# Designing a minibinder against YceI

Our target was the protein YceI.

Target sequence: MRKLFLLFLLSAGSVLTYAQTWKNDKAHSQLKFDVTHLGVSTVSGAFTDFDATITATKPDFSDAKFELTAKTASINTGVEKRNDHLKSADFFDAAANPELTFKSTGLKIIAKDKFQLTGDLTMHGVTKPVTLELWYRGTITNQMSKKPVAGFRATGTVKRADFGIGPKFQPPMISEEVLIIADGEFGPQ

Starting binder sequence: SEEELFEKFIKVLEKLAEKMKKEGATPEEIRERLEEYGELYMDMRPIKDNEEVWKKIEKEIDKIIKS

Here is the predicted structure of the unmutated complex.
């Protein structure tokens, strides 16, 4: 009786909830940032080489966990000399810090398809908790592949001084606040 | 305007130099830092990298160092 009860408990406790892994489509994904220069213009850049994953068990993504890794050296602002400077020890120091990472720590529903996403952002060898607004844009069927495509957009502001990025260049030369924009299409693995 | 933007930039240099002087920086250290800002100013704007703009920046740096 005890062994049958234990086996039944193990059997019930062994009902597996499978997490679905979603991988970003690199052709339809962007990791961008904006800063303000002298208070009058926006200077934009992107990390062009990154991977992002979502793991979730629910179709509404309310239990989702987010991870992202970007190659620091993939930074692109449209001006080669500026890209080189951003990769230098003055800013990101890509030689010493080849990767930028994000790992979610929490997800809070704030409205239908809108979440507060919290996680640990690592840049320039410094890890800090950040809060992002996450928009689940919906899931559609790709008519060619017949596979689902989920759309997500995450936005938030960080302070570059928290990561020791560009301390030589004080506001208003370059704003302290940096707007982060991650936008992408995700497919099931 | 470009003129108003340049004036804002020069004020940034003046404040930076004042801070560096208070921190005990040498005139050579201050000049190097102000020139780094000058290079960034030219790189962050969609202006043609030209000798005339740089000459204006160097002239203003000379004034700031001597003040």
């Amino acid at each position: 009786m005890r062994k049958l009860f234990l086996l039944f408990l193990l059997s019930a406790g062994s009902v597996l909830t499978y997490a679905q892994t979603w991988k970003n489509d690199k052709a339809h994904s962007q990791l961008k940032f904006d800063v303000t220069h002298l208070g009058v213009s926006t200077v934009s850049g992107a990390f062009t080489d990154f991977d992002a994953t979502i793991t979730a068990t629910k179709p509404d993504f309310s239990d989702a966990k987010f991870e992202l890794t970007a190659k620091t050296a993939s930074i692109n602002t449209g001006v080669e000399k500026r890209n080189d400077h951003l990769k230098s020890a003055d800013f990101f120091d890509a030689a010493a810090n080849p990767e930028l990472t994000f790992k979610s720590t929490g997800l809070k529903i704030i409205a239908k398809d809108k979440f507060q996403l919290t996680g640990d952002l690592t840049m320039h060898g410094v890890t800090k908790p950040v809060t992002l607004e996450l928009w689940y844009r919906g899931t559609i069927t790709n008519q060619m592949s017949k596979k689902p495509v989920a759309g997500f957009r995450a936005t938030g502001t960080v302070k570059r001084a928290d990561f020791g990025i560009g301390p030589k260049f004080q506001p208003p030369m370059i704003s302290e606040e940096v707007l982060i924009i991650a936008d992408g299409e995700f497919g099931p693995q | 305007s470009e003129e108003e933007l340049f004036e804002k930039f020069i004020k940034v240099l003046e404040k930076l130099a004042e801070k560096m002087k208070k921190e005990g920086a040498t005139p050579e250290e201050i000049r190097e830092r102000l020139e780094e800002y000058g290079e960034l100013y030219m790189d962050m704007r969609p202006i043609k990298d030209n000798e005339e703009v740089w000459k204006k920046i160097e002239k203003e740096i000379d004034k700031i160092i001597k003040s």

All structures and binding effects here were predicted from computer models, not measured.

## 1. p.Lys8Arg

We began in the binder's first helix with p.Lys8Arg, where the lysine only grazed target Leu38 and Val40. The prediction was that this mutant was probably a better binder. Arginine hydrogen-bonded to the backbone of target Leu38, which may have steadied this edge of the interface. It became the baseline, our best design so far.

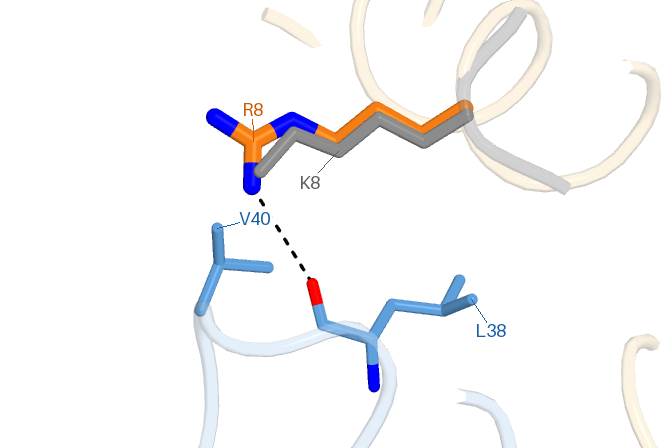
The p.Lys8Arg swap near target Leu38 and Val40, with the old side chain gray, the new one orange and target residues blue. The close-ups each come from a single predicted structure, whose polar contacts are dashed; the text goes by what most predictions agree on, which may be fewer bonds.

## 2. p.Glu36Phe

In the second helix, binder Glu36 formed a salt bridge with target Lys168, rested against Phe169 and sat near the like-charged Asp90. Following p.Glu36Phe, the complex was predicted to be far less stable. No reliable binding arrangement emerged. Losing the salt bridge and forcing a ring between charged neighbors were both plausible causes. We kept glutamate.

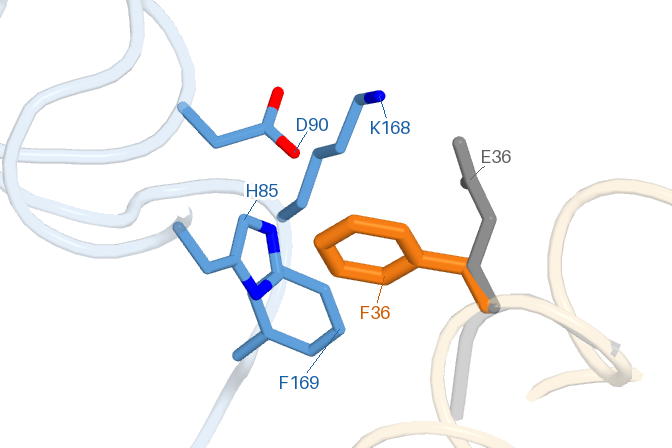
The p.Glu36Phe mutant laid onto the earlier pose, beside target Asp90, Lys168 and Phe169.

## 3. p.Phe9Ile

Binder Phe9, in the first helix, leaned against target Met173. With p.Phe9Ile, predicted association was strongly disfavored relative to the baseline. Isoleucine still reached Met173, so the contacts did not explain the drop. Perhaps the broad ring filled space that a smaller, branched side chain could not. Phenylalanine stayed.

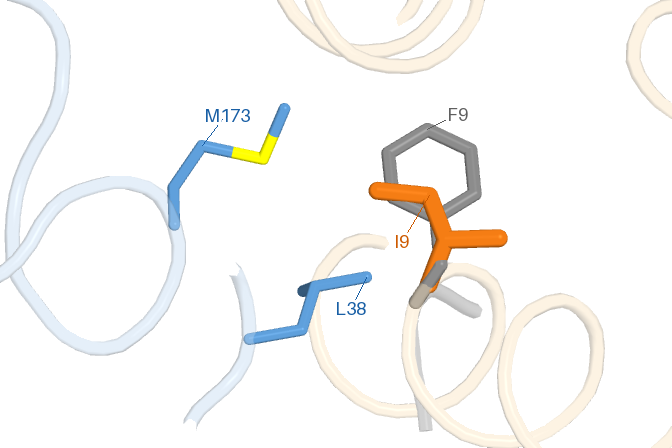
The p.Phe9Ile swap with target Leu38 and Met173.

## 4. p.Leu5Val

Next came p.Leu5Val, near the start of the same helix, where leucine lay against target Leu38. The models marked this mutant as a probable improvement. Valine met target Val40 instead, and the shorter side chain may have let the helix settle more comfortably. The swap joined Arg8 in the baseline.

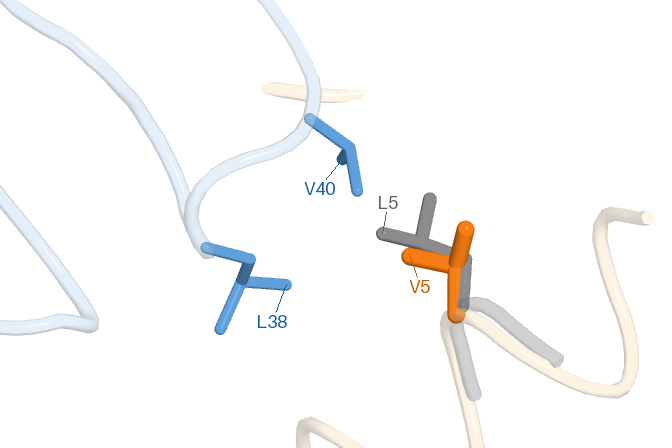
The p.Leu5Val swap beside target Leu38 and Val40.

## 5. p.Glu36Asp, p.Asp43Val and p.Lys59Arg

This mutant combined p.Glu36Asp, p.Asp43Val and p.Lys59Arg. In the binder's second helix, Glu36 paired with target Lys168, and Asp43 with target Lys81. Lys59, in the third helix, had no lasting target contact.

Following these swaps, the modelled complex was about equally stable. Asp36 preserved the salt bridge and the Phe169 contact, suggesting that a shorter acid could serve. Binder Val43 traded its predecessor's salt bridge for packing against target Lys81 and Arg82, while Arg59 remained uninvolved. None was carried forward.

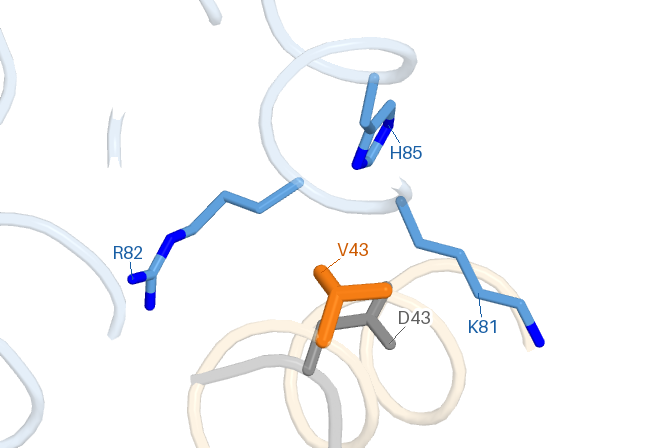
The p.Asp43Val swap with target Lys81, Arg82 and His85.

## 6. p.Leu40Arg

Binder Leu40, midway along the second helix, nestled against target Phe169, Met173 and Ile174. For the binder carrying p.Leu40Arg, computed association was far less favorable. The models found no convincing placement, probably because burying a charge in this oily patch costs water contacts without supplying a partner. Leucine remained.

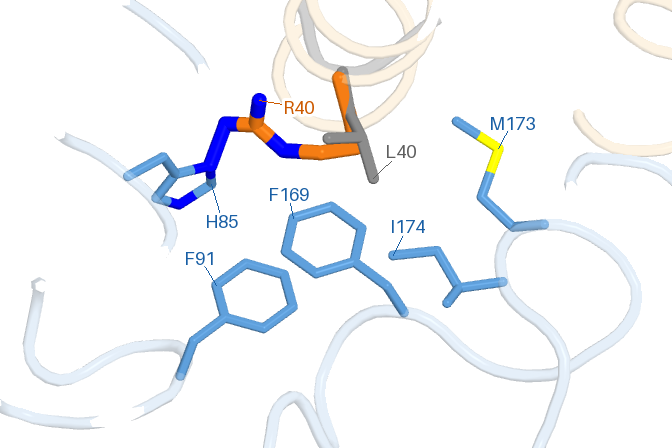
The p.Leu40Arg swap near target Phe169, Met173 and Ile174.

## 7. p.Asn50Glu

We moved to the third helix for p.Asn50Glu, where asparagine made no persistent contact with YceI. The predicted verdict was a probably neutral change. Glutamate found no steady partner either, which likely explained the indifference. The baseline stood.

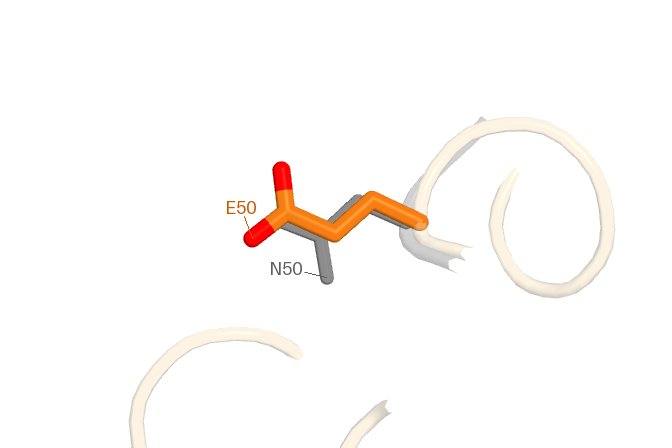
The p.Asn50Glu swap, with no target residue near enough to draw.

## 8. p.Asp43Val

Here p.Asp43Val came alone, replacing the aspartate that touched and salt-bridged target Lys81. Afterward, the complex was predicted to be about as stable as before. Valine lay against target Lys81 and Arg82, with a backbone hydrogen bond to the latter. Both have long hydrocarbon stems, so packing may have offset the lost charge pair. We did not adopt it here.

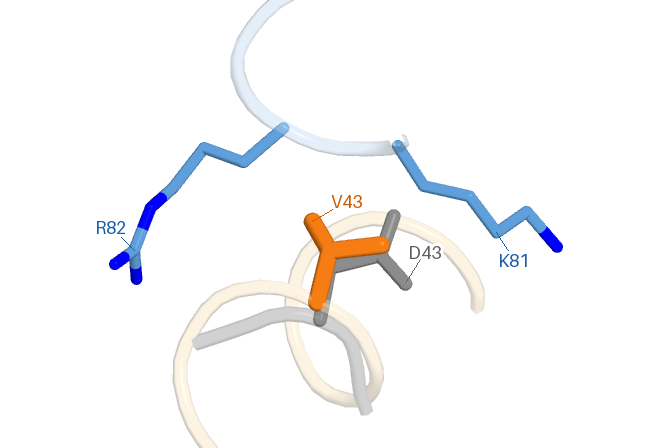
The p.Asp43Val swap beside target Lys81 and Arg82.

## 9. p.Lys22Arg, p.Asp43Val and p.Asn50Glu

Now p.Lys22Arg, in the first helix, accompanied p.Asp43Val and p.Asn50Glu. Of the old binder residues, only Asp43 steadily engaged the target, at Lys81. For this mutant, predicted association was favored over the baseline.

Binder Val43 again lay against target Lys81 and Arg82, but now Glu50 formed a salt bridge with Lys81. Binder Met44 also reached target Arg82, while Tyr41 left target Leu38. Two individually neutral swaps may have cooperated, with valine freeing the lysine for glutamate. Arg22 made no steady contact, but it was never tested alone, so we could not assign the credit. All three entered the baseline.

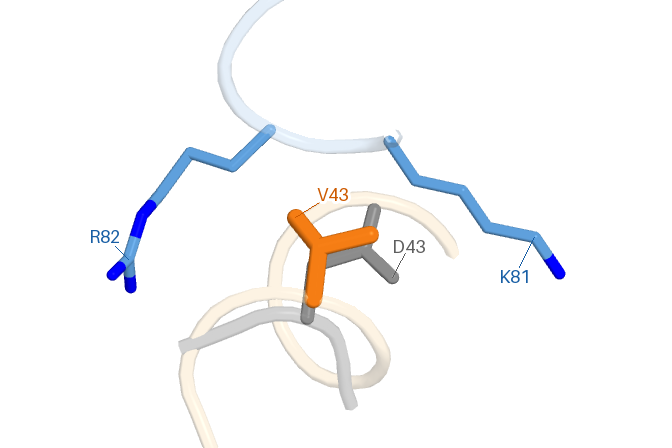
The p.Asp43Val swap in this mutant, with target Lys81 and Arg82.

## 10. p.Val5Phe, p.Leu40Met and p.Met44Tyr

Then came p.Val5Phe, p.Leu40Met and p.Met44Tyr. Binder Val5 by now only brushed target Leu38 and Val40, and Leu40 occupied the oily patch. Met44, late in the second helix, touched target His37, Val43 and Arg82. The prediction was a probably much worse binder.

Phe5 met target Val40, Met40 added target His85 and Phe91, and Tyr44 kept methionine's partners. However, binder Val43 lost its backbone hydrogen bond and binder Arg45 left target His37. The added bulk may have disturbed the fit, though no single swap could be blamed. We kept none.

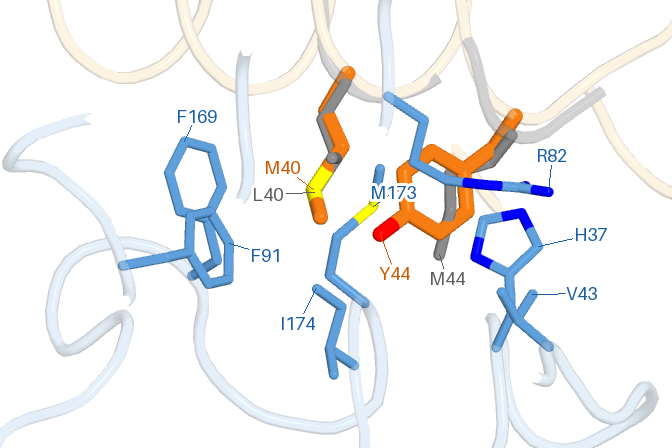
The p.Leu40Met and p.Met44Tyr swaps among target His37, Val43, Arg82, Phe91 and Phe169.

## 11. p.Val12Ile, p.Tyr37Leu and p.Val43Leu

This mutant carried p.Val12Ile, p.Tyr37Leu and p.Val43Leu. Binder Val12, in the first helix, touched target Pro172, and binder Val43 touched Lys81 and Arg82. Tyr37, in the second helix, hydrogen-bonded to the backbone of target Lys168 and Gln170 and pressed against Lys168, Phe169 and Met173.

Following the swaps, the modelled complex was much less stable. Ile12 retained Pro172, and Leu43 packed against target Lys81 and His85. Leu37, lacking a ring and a hydroxyl, kept only Phe169. That made it the leading suspect, although it was not isolated. The baseline was unchanged.

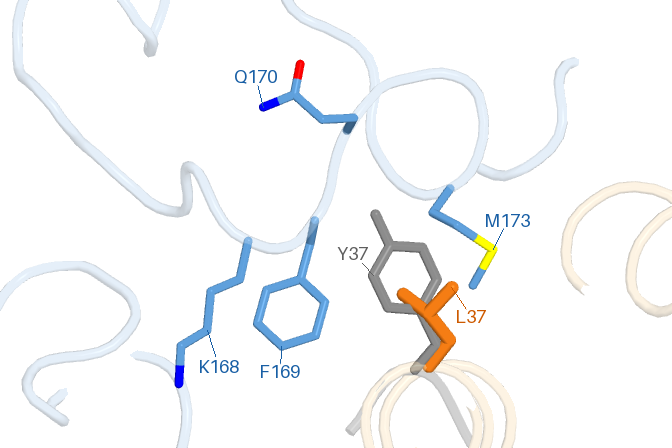
The p.Tyr37Leu swap with target Lys168, Phe169, Gln170 and Met173.

## 12. p.Met44Lys

Binder Met44 sat among target His37, Val43 and Arg82. For the binder carrying p.Met44Lys, association was predicted to be heavily disfavored. No dependable docking arrangement appeared. Lysine is similarly long and flexible, but its positive charge probably suited neither the nonpolar valine nor the nearby arginine. Methionine stayed.

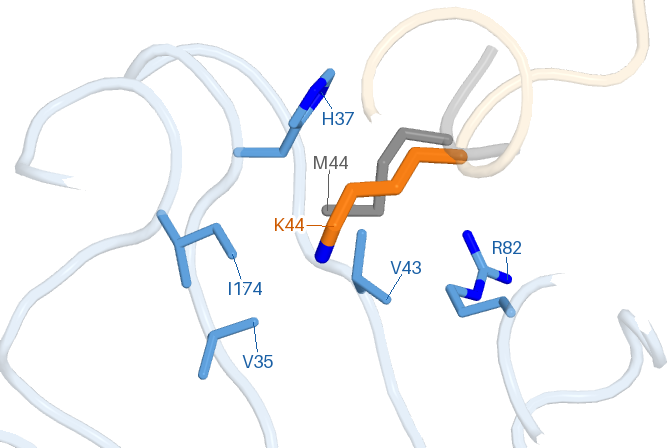
The p.Met44Lys swap near target His37, Val43 and Arg82.

## 13. p.Arg8Gly, p.Glu36Asp and p.Met44Phe

We next saw p.Arg8Gly, p.Glu36Asp and p.Met44Phe together. Binder Arg8 held the target's Leu38 backbone and touched Val40, Glu36 paired with target Lys168, and Met44 lay by target His37, Val43 and Arg82. The models judged this probably a far poorer binder.

Gly8 lost hold of the target, Asp36 kept the salt bridge, and Phe44 added target Ile174. As in the Tyr44 mutant, binder Val43 lost its backbone hydrogen bond. Glycine could have loosened the helix, or the ring could have crowded the interface. All three were dropped.

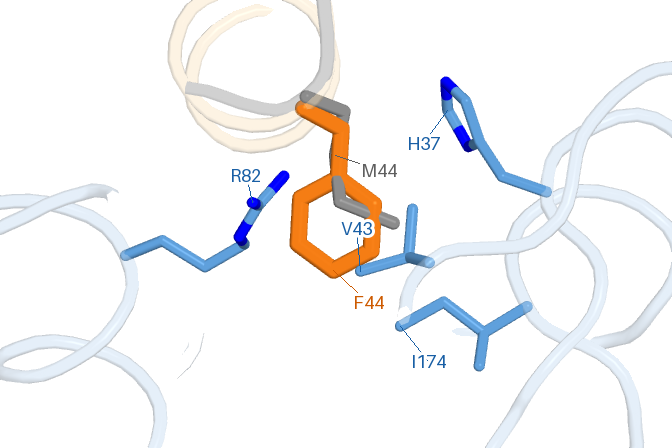
The p.Met44Phe swap with target His37, Val43, Arg82 and Ile174.

## 14. p.Leu40Val, p.Tyr41Arg and p.Glu50Asp

The swaps here were p.Leu40Val, p.Tyr41Arg and p.Glu50Asp. Binder Leu40 filled the oily patch, its neighbor Tyr41 skimmed target Met173, and Glu50 paired with target Lys81. Following these changes, predicted stability fell sharply.

Binder Val40 no longer reached target Ile174, Asp50 lost the salt bridge, and Arg41 made only glancing contacts. Shortened reach was a plausible cause, though the effects could not be separated. We retained the baseline.

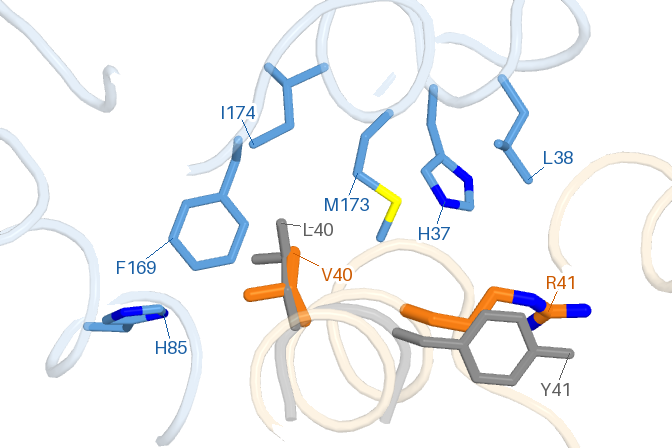
The p.Leu40Val and p.Tyr41Arg swaps near target His37, Leu38, Phe169, Met173 and Ile174.

## 15. p.Arg8Lys

With p.Arg8Lys, we reversed the swap whose arginine hydrogen-bonded to target Leu38 and touched Val40. Predicted association was on par with the baseline. Lysine kept the Val40 contact without the hydrogen bond, suggesting that the bond mattered less in this later background. Arginine was retained.

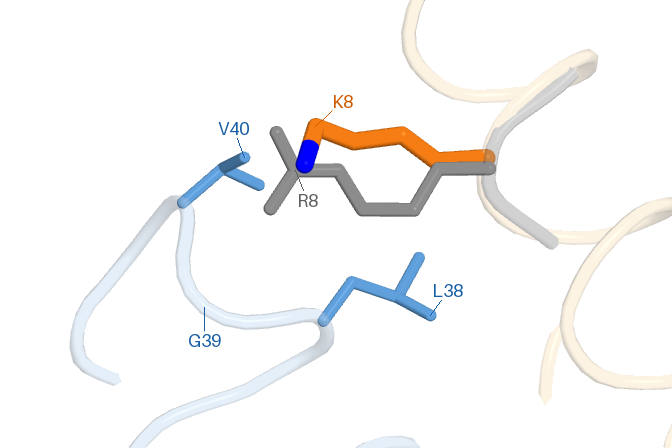
The p.Arg8Lys swap beside target Leu38, Gly39 and Val40.

## What YceI wanted from a binder

The best design came from mutant 9 and carried p.Leu5Val, p.Lys8Arg, p.Lys22Arg, p.Asp43Val and p.Asn50Glu. It was predicted to bind far better than the start, with a confidently modelled interface.

Final binder sequence: SEEEVFERFIKVLEKLAEKMKREGATPEEIRERLEEYGELYMVMRPIKDEEEVWKKIEKEIDKIIKS

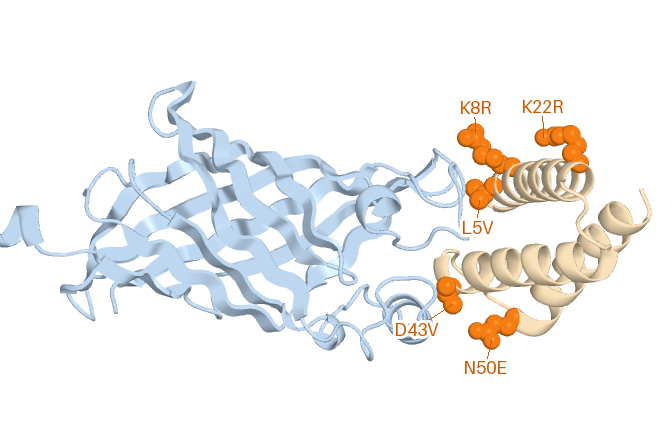
The final complex, with the target pale blue, the binder pale orange and side chains differing from the start as orange spheres.

The predictions favored a nonpolar center, with binder Phe9, Val12 and Leu40 against the target loop bearing Phe169, Pro172, Met173 and Ile174. Binder Tyr37 added both a ring and hydrogen bonds to that loop's backbone, and flexible, uncharged Met44 fitted beside target His37 and Val43.

At the edges, they favored an acid at binder position 36 for target Lys168, and binder Val43 together with Glu50 around target Lys81 and Arg82. Near target Leu38 and Val40, a small valine suited binder position 5, and arginine or lysine ultimately served at 8.

They argued against positive charges at binder positions 40 and 44, phenylalanine at 36 and isoleucine at 9. More tentatively, since these swaps came in groups, they disfavored rings at 44, glycine at 8 and shorter side chains at 37, 40 and 50.